An arginine sits in a loop of the target, an ASCH domain-containing protein from the TACK group of archaea, where it meets both a leucine and a serine of the starting nanobody. The structures and binding outcomes described here come from computer prediction, and none has been measured.

Target sequence: MRKMKFKLEYLKLLKMGKKRSTIRLEKKYREGEVIYLADTSGRIYGKARVSKIIEKSLNELDDVDALIDGFEDLQELKNALSNIYGEISDRQTIYIYYLDIIGWWKEPT

Starting nanobody: QVQLVESGGALVQPGGSLRLSCAASGFNSDKALMRWYRQAPGKEREWVAGMLFLTNSPSYEDSVKGRFTISRDDARNTVYLQMNSLKPEDTAVYYCNVIYKREYWGQGTQVTVSS

This is the structural model for those sequences.
Amino acid sequence: MRKMKFKLEYLKLLKMGKKRSTIRLEKKYREGEVIYLADTSGRIYGKARVSKIIEKSLNELDDVDALIDGFEDLQELKNALSNIYGEISDRQTIYIYYLDIIGWWKEPT
Amino acid sequence: QVQLVESGGALVQPGGSLRLSCAASGFNSDKALMRWYRQAPGKEREWVAGMLFLTNSPSYEDSVKGRFTISRDDARNTVYLQMNSLKPEDTAVYYCNVIYKREYWGQGTQVTVSS
């Protein structure tokens, strides 16, 4: 079972039900795969299932994608992505991983 | 324009059941995320359950798992929260929330569980 790493603040949003997806530049996980929810140092907090993967170009993201990912709007999401990955082409392939939370073993604090 | 109307809140005894409804108008999308939140007096609003329409998959806060069930009726554009084995700590105003192009909130429905 592989780890999916998050900043602690995003683990909090997942636990609060405000975030139901994560957006990555790599196709790494498979639909139906169960993964550990981990922080950036690899500490495990819970488990989720990758319930669906949607492949898009960056310019195909919209405000609904951003809201489900835990952001206030598309601009906030794009700012977060560029903070993580630097400048990203509008044609950059991205992957939206939708997550079904299975359970939590410890509180993300 | 999206509008959400909650109903079904009532006074019930511990161990009882209620079914909350959230009637939605102004949207029809497989991409929506519908959520239930609750807020007890003097406490922060907390997430209870969600339904991601894209995957038709429910999710639940740990304290309600096995007792609460979220479901939807596409023909009536309505989402339900079936609440079983109710406890006094479930007492709160329950809010429907939907993400569809933006975030929308209902006005809430009161659930009171008391002996």
């Amino acid at each position: 079972m592989r780890k999916m790493k998050f900043k602690l603040e995003y683990l909090k949003l997942l636990k609060m039900g405000k975030k139901r997806s994560t957006i990555r530049l790599e196709k790494k996980y498979r639909e139906g795969e169960v993964i550990y929810l981990a922080d950036t140092s690899g500490r495990i907090y819970g488990k989720a299932r990758v319930s669906k993967i949607i492949e898009k170009s960056l310019n195909e993201l919209d405000d609904v994608d951003a809201l489900i990912d835990g952001f206030e709007d598309l601009q906030e999401l794009k700012n977060a992505l560029s903070n993580i990955y630097g400048e990203i082409s509008d044609r950059q392939t991205i992957y939206i991983y939708y997550l079904d939370i299975i359970g939590w073993w410890k509180e993300p604090t | 324009q999206v509008q959400l109307v909650e109903s079904g809140g009532a006074l019930v005894q511990p161990g009882g059941s209620l079914r909350l409804s959230c009637a939605a108008s102004g949207f029809n999308s497989d991409k929506a995320l519908m959520r239930w939140y609750r807020q007890a007096p003097g406490k922060e609003r907390e997430w209870v359950a969600g339904m991601l329409f894209l995957t038709n998959s429910p999710s639940y806060e740990d304290s309600v798992k096995g007792r609460f069930t979220i479901s939807r009726d596409d023909a009536r554009n309505t989402v339900y929260l079936q609440m079983n084995s109710l406890k006094p700590e479930d007492t709160a105003v329950y809010y429907c929330n939907v993400i569809y192009k933006r975030e929308y909130w209902g006005q809430g429905t009161q659930v009171t569980v008391s002996s």

The arginine is the target's R20. The site also takes in helix residues such as V64 and L67, and strand residues such as K52 and Y98. The nanobody binder is numbered sequentially along its chain, with no antibody scheme. Each variant is compared with the current lead, which at first is the starting design.

## I99L

The binder's I99, in CDR3, rests against L67 on a target helix. What does I99L do?

It gives a better predicted binder, which becomes the current lead. Leucine keeps the L67 contact, and the binder's L52 now also reaches the target's I68. The two isomers branch at different points, so leucine may simply sit more comfortably against the helix.

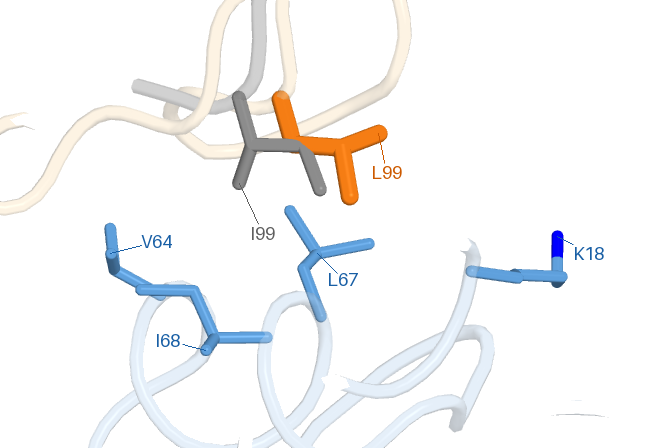
I99L near the target's V64, L67 and I68, with the old side chain in gray, the new one in orange and target residues in blue. Here and below, any dashes link polar atoms that lie close in one sampled model; the discussion ignores those that don't recur across predictions.

## K31R

In CDR1, the binder's K31 forms salt bridges with the target's D62 and D65, touches V64 and lies near the similarly charged K56. How does K31R compare?

Predicted binding is stronger, and the replacement is carried forward. Arginine keeps the same partners, while the binder's Y100 gains contact with the target's V64. Arginine's broad charged group may span the aspartates more effectively.

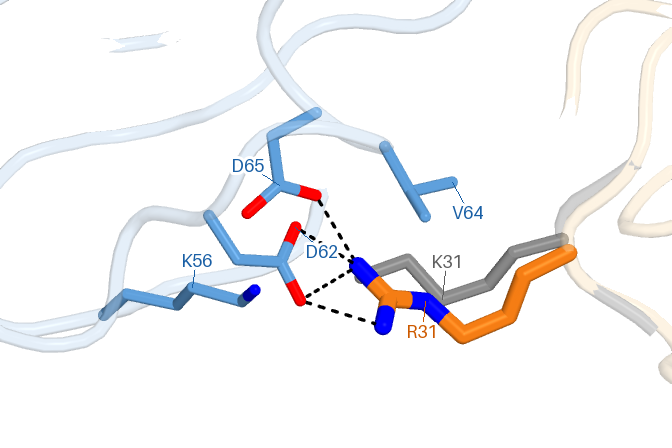
K31R with the target's K56, D62, V64 and D65.

## Y100R

The binder's Y100, in CDR3, now lies against the target's V64. How does Y100R fare?

The result is a large predicted loss. Arginine leaves V64 and only grazes the target's L67. A flexible, charged side chain is probably a poor substitute for a ring on this nonpolar surface.

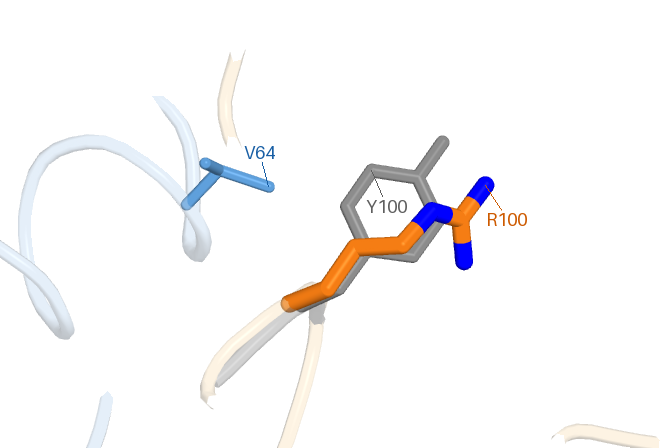
Y100R beside the target's V64.

## T55S

The binder's T55, in CDR2, contacts S51 and K52 on a target strand. What follows from T55S?

This variant underperforms in silico. Serine stays against the target's S51 and hydrogen bonds to it, but loses K52, and the binder's Y100 parts from the target's V64. Threonine's methyl group seems worth more than the new bond.

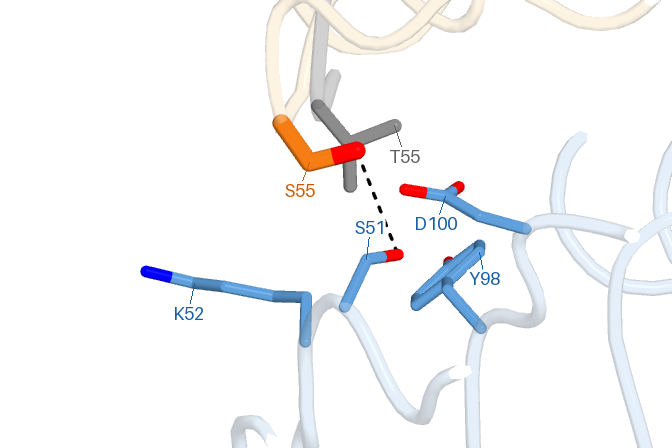
T55S with the target's S51, K52, Y98 and D100.

## L52F

The binder's L52, in CDR2, nestles among the target's R20, I68 and Y98. What is the effect of L52F?

It makes a far poorer predicted binder. Phenylalanine still touches the target's I68 and Y98 but loses R20. The rigid ring probably cannot fit among all these neighbors as leucine does.

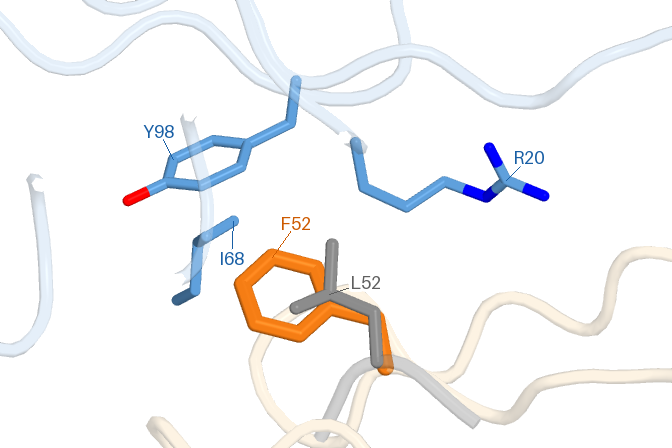
L52F among the target's R20, I68 and Y98.

## Y100F

The binder's Y100 meets the target's V64. What happens with Y100F, which removes its hydroxyl?

Predicted binding is essentially unchanged, and the current lead keeps tyrosine. Phenylalanine preserves the V64 contact, suggesting that the ring does the work and the hydroxyl adds little.

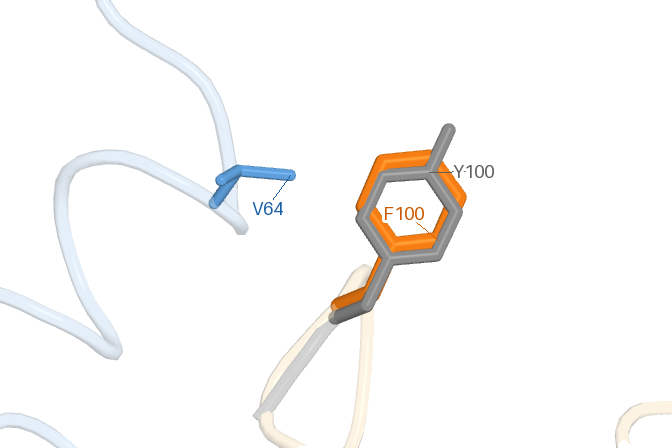
Y100F beside the target's V64.

## L54F

In CDR2, the binder's L54 lies across the target's K52 and Y98. How does L54F perform?

Predicted binding is much weaker. Phenylalanine keeps both partners and adds the target's I54, but the binder's Y100 loses the target's V64. The bulkier ring may shift the nanobody enough to spoil the fit elsewhere.

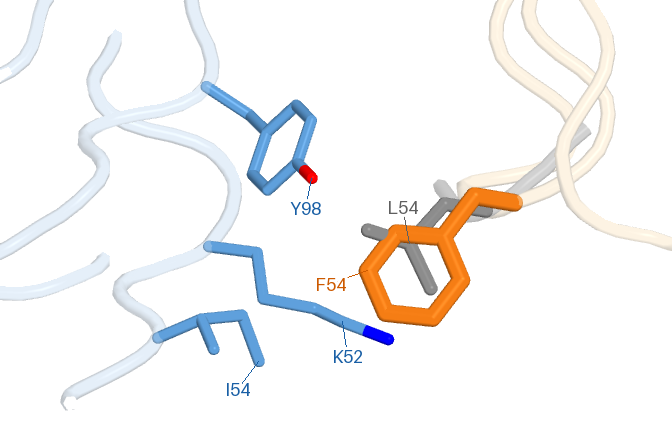
L54F with the target's K52, I54 and Y98.

## R35V

The binder's R35, in CDR1, sits close to another positive residue, the target's K18. What does R35V bring?

A large predicted loss follows. Valine makes no lasting contact with the target, and the binder's Y100 comes away from the target's V64. Any relief of charge repulsion is apparently outweighed, although arginine's contacts here do not explain why it matters so much.

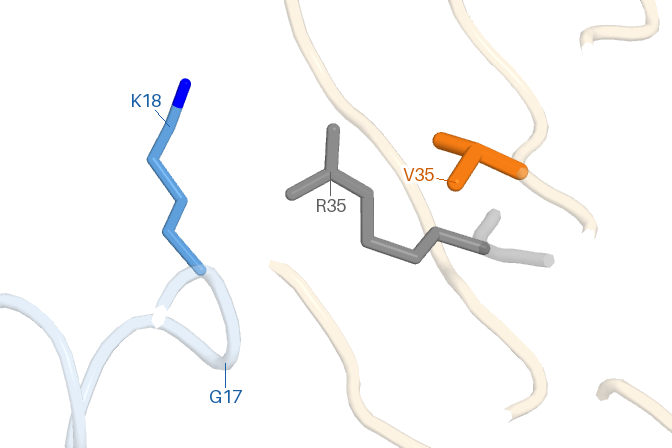
R35V near the target's G17 and K18.

## L33M

The binder's L33, in CDR1, leans on the target's R20. How does L33M compare?

The two perform about equally in silico, so the current lead stands. Methionine also rests on R20, and probably offers much the same nonpolar surface as leucine.

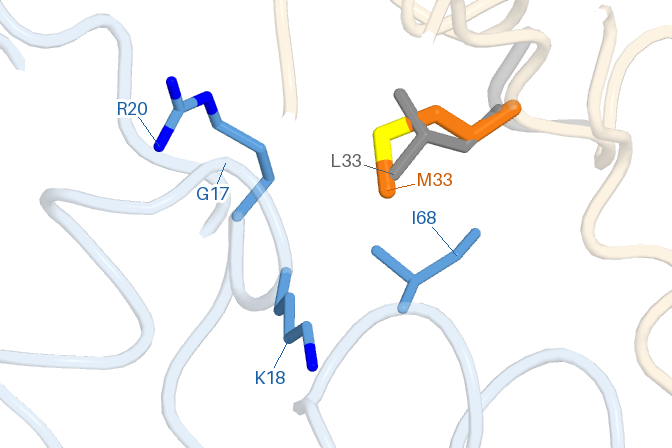
L33M with the target's G17, K18, R20 and I68.

## Y100L

The ring of the binder's Y100 contacts the target's V64. What is the outcome of Y100L?

The variant is a much poorer predicted binder. Leucine only brushes the target's V64 and L67. Taken with the arginine and phenylalanine variants, this suggests that nonpolar character is not enough, and that the position needs an aromatic ring's reach and shape.

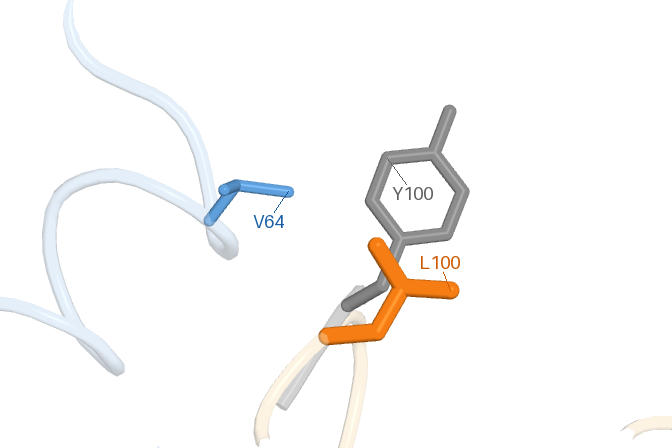
Y100L beside the target's V64.

## S59N

The binder's S59, in CDR2, hydrogen bonds to the target's R20. What does S59N do?

There is no clear predicted gain or loss, and serine stays. Asparagine gives up the hydrogen bond and makes only faint contact with the target's R20 and I101. That bond therefore seems dispensable.

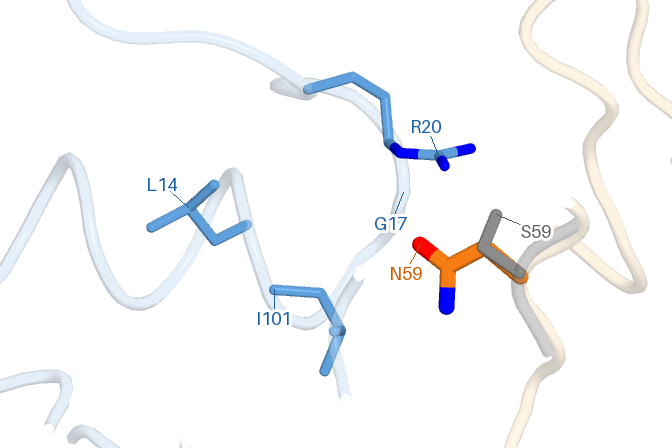
S59N with the target's L14, G17, R20 and I101.

## L52D

The binder's L52 touches the target's R20, I68 and Y98. How does L52D, which introduces a negative charge, fare?

It underperforms badly in silico. The nanobody cannot be placed on the target with confidence, so its contacts cannot be read. Aspartate might in principle pair with R20, but burying a charge beside I68 and Y98 is probably too costly.

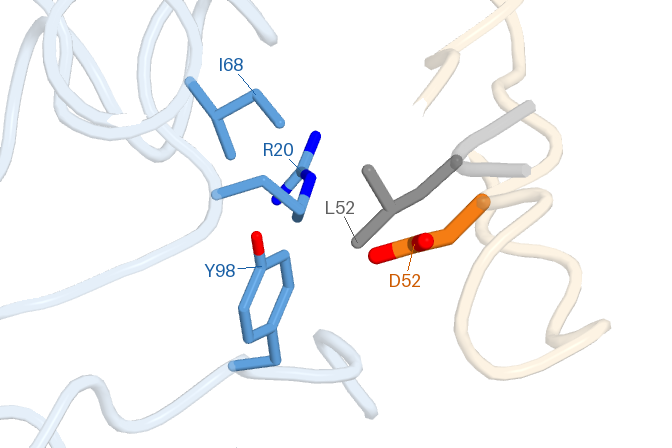
L52D with the target's R20, I68 and Y98.

## R31I

The binder's R31 pairs with the target's D62 and D65, touches V64 and lies near K56. What follows from R31I?

Predicted binding is far weaker. Isoleucine has no stable target contact, and other binder residues lose their partners: L33 leaves the target's R20, K65 its hydrogen bond to the I102 backbone, and Y100 the V64 surface. The binder's D62 also ends up near the target's similarly charged E107. The salt bridges likely anchor the whole pose.

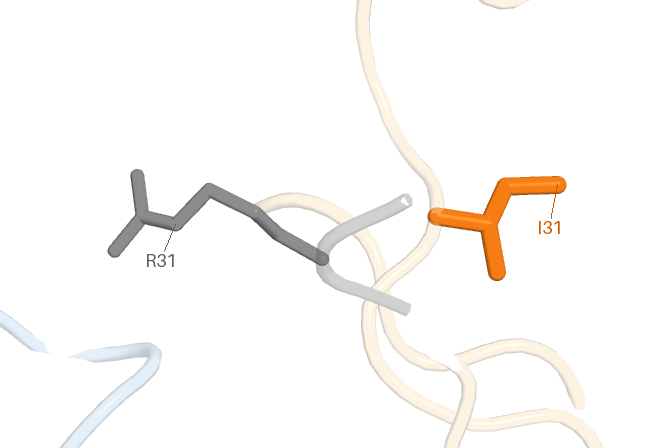
R31I, with the old binder laid onto the new pose and no target residue close enough to be drawn.

## L33Y

The binder's L33 rests against the target's R20. What is the effect of L33Y?

This is a predicted gain, and the variant becomes the current lead. Tyrosine keeps R20, reaches the target's G17 and hydrogen bonds to that glycine's backbone. Its ring and hydroxyl probably engage the loop in a way that leucine and methionine cannot.

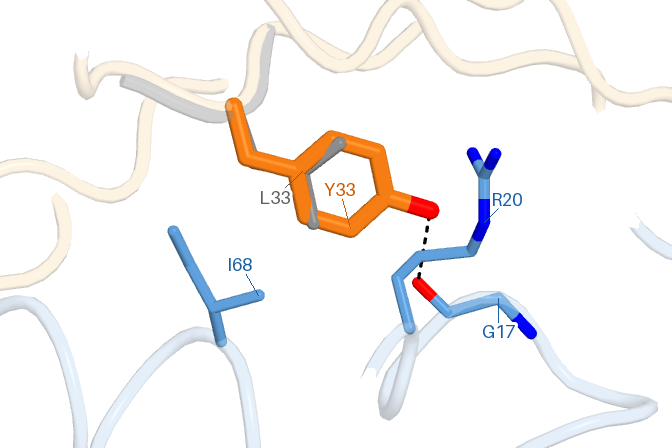
L33Y with the target's G17, R20 and I68.

## R31K

The binder's R31 bridges the target's D62 and D65, beside V64 and K56. With Y33 now in the binder, how does R31K perform?

It is a poorer predicted binder, so arginine stays. Lysine keeps the same partners and the binder's S57 gains a hydrogen bond to the target's R20, but the binder's Y100 loses the target's V64. This mirrors K31R and suggests that arginine's shape matters as well as its charge.

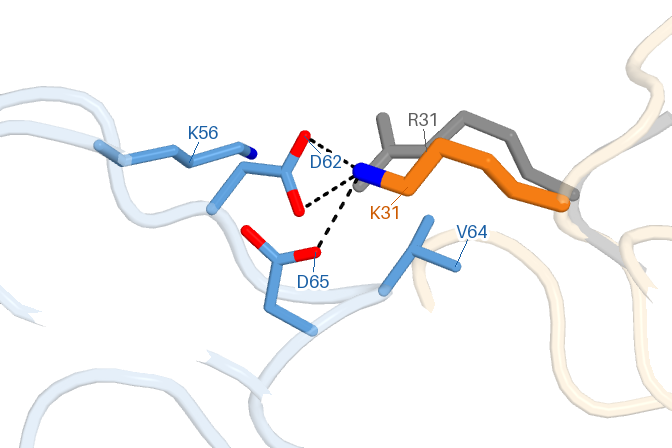
R31K with the target's K56, D62, V64 and D65.

## S59L

The binder's S59 still hydrogen bonds to the target's R20. What happens with S59L?

Predicted binding holds about level, and the current lead is retained. Leucine settles against the target's R20 and I101. The binder's Y33 and the backbone of its S57 gain hydrogen bonds to R20, while its R35 loses one to the target's G17 backbone. These changes appear to cancel out.

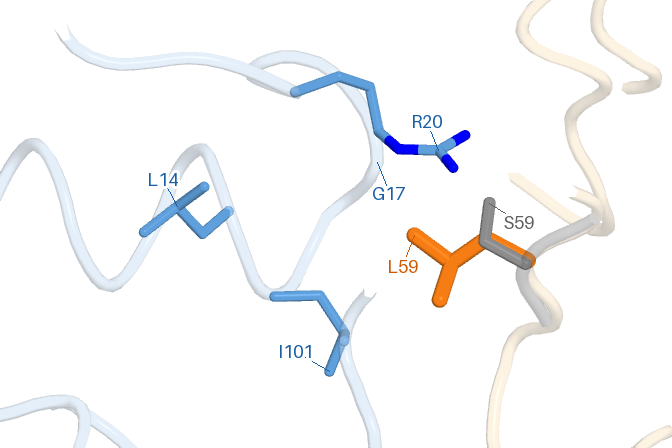
S59L with the target's L14, G17, R20 and I101.

## S59W

The binder's S59 offers its hydroxyl to the target's R20. How does S59W compare?

Predicted binding is much weaker. Tryptophan lies against R20 without serine's hydrogen bond. Asparagine and leucine also lack that bond and are tolerated, so the likelier problem is the bulk of the double ring.

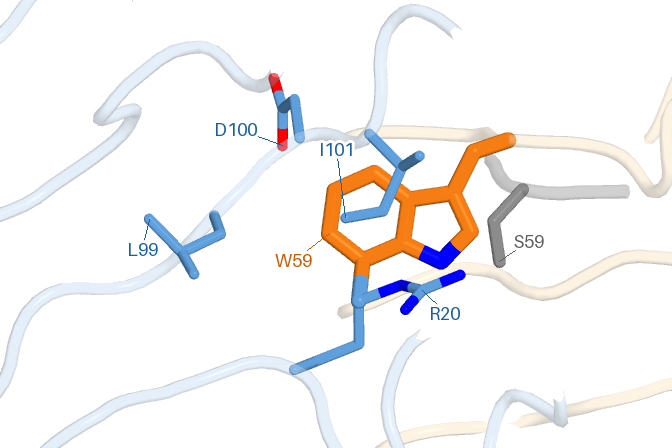
S59W with the target's R20, L99, D100 and I101.

## What the target favors

The best design overall carries K31R+L33Y+I99L. It far outperforms the starting nanobody in silico, and its interface is predicted with confidence.

Final nanobody: QVQLVESGGALVQPGGSLRLSCAASGFNSDRAYMRWYRQAPGKEREWVAGMLFLTNSPSYEDSVKGRFTISRDDARNTVYLQMNSLKPEDTAVYYCNVLYKREYWGQGTQVTVSS

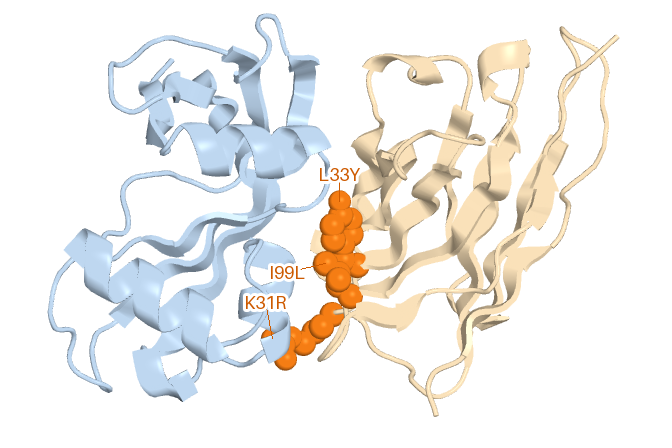
The whole final complex, with the target in pale blue, the binder in pale orange and the side chains that differ from the start as orange spheres.

Along the target's helical side, the predictions favor a positive charge at binder position 31, preferably arginine, to pair with the target's D62 and D65. They also favor an aromatic ring at binder position 100 against the target's V64, and leucine at binder position 99 against L67.

At the target's G17 and R20 loop, they favor tyrosine at binder position 33 and arginine at 35, both of which hydrogen bond to the G17 backbone in the final model. In CDR2, leucines at binder positions 52 and 54 suit the surface formed by the target's R20, I68, K52 and Y98, while threonine at binder position 55 suits S51 and K52. Binder position 59 accepts small or medium side chains, polar or not.

The binder's W47, S57, D62 and K65 also meet the target, but are never varied, so their importance is untested. Elsewhere on the binder, the predictions argue against large rings at 52, 54 and 59, a negative charge at 52, serine at 55, aliphatic replacements for the arginines at 31 and 35, and loss of the ring at 100.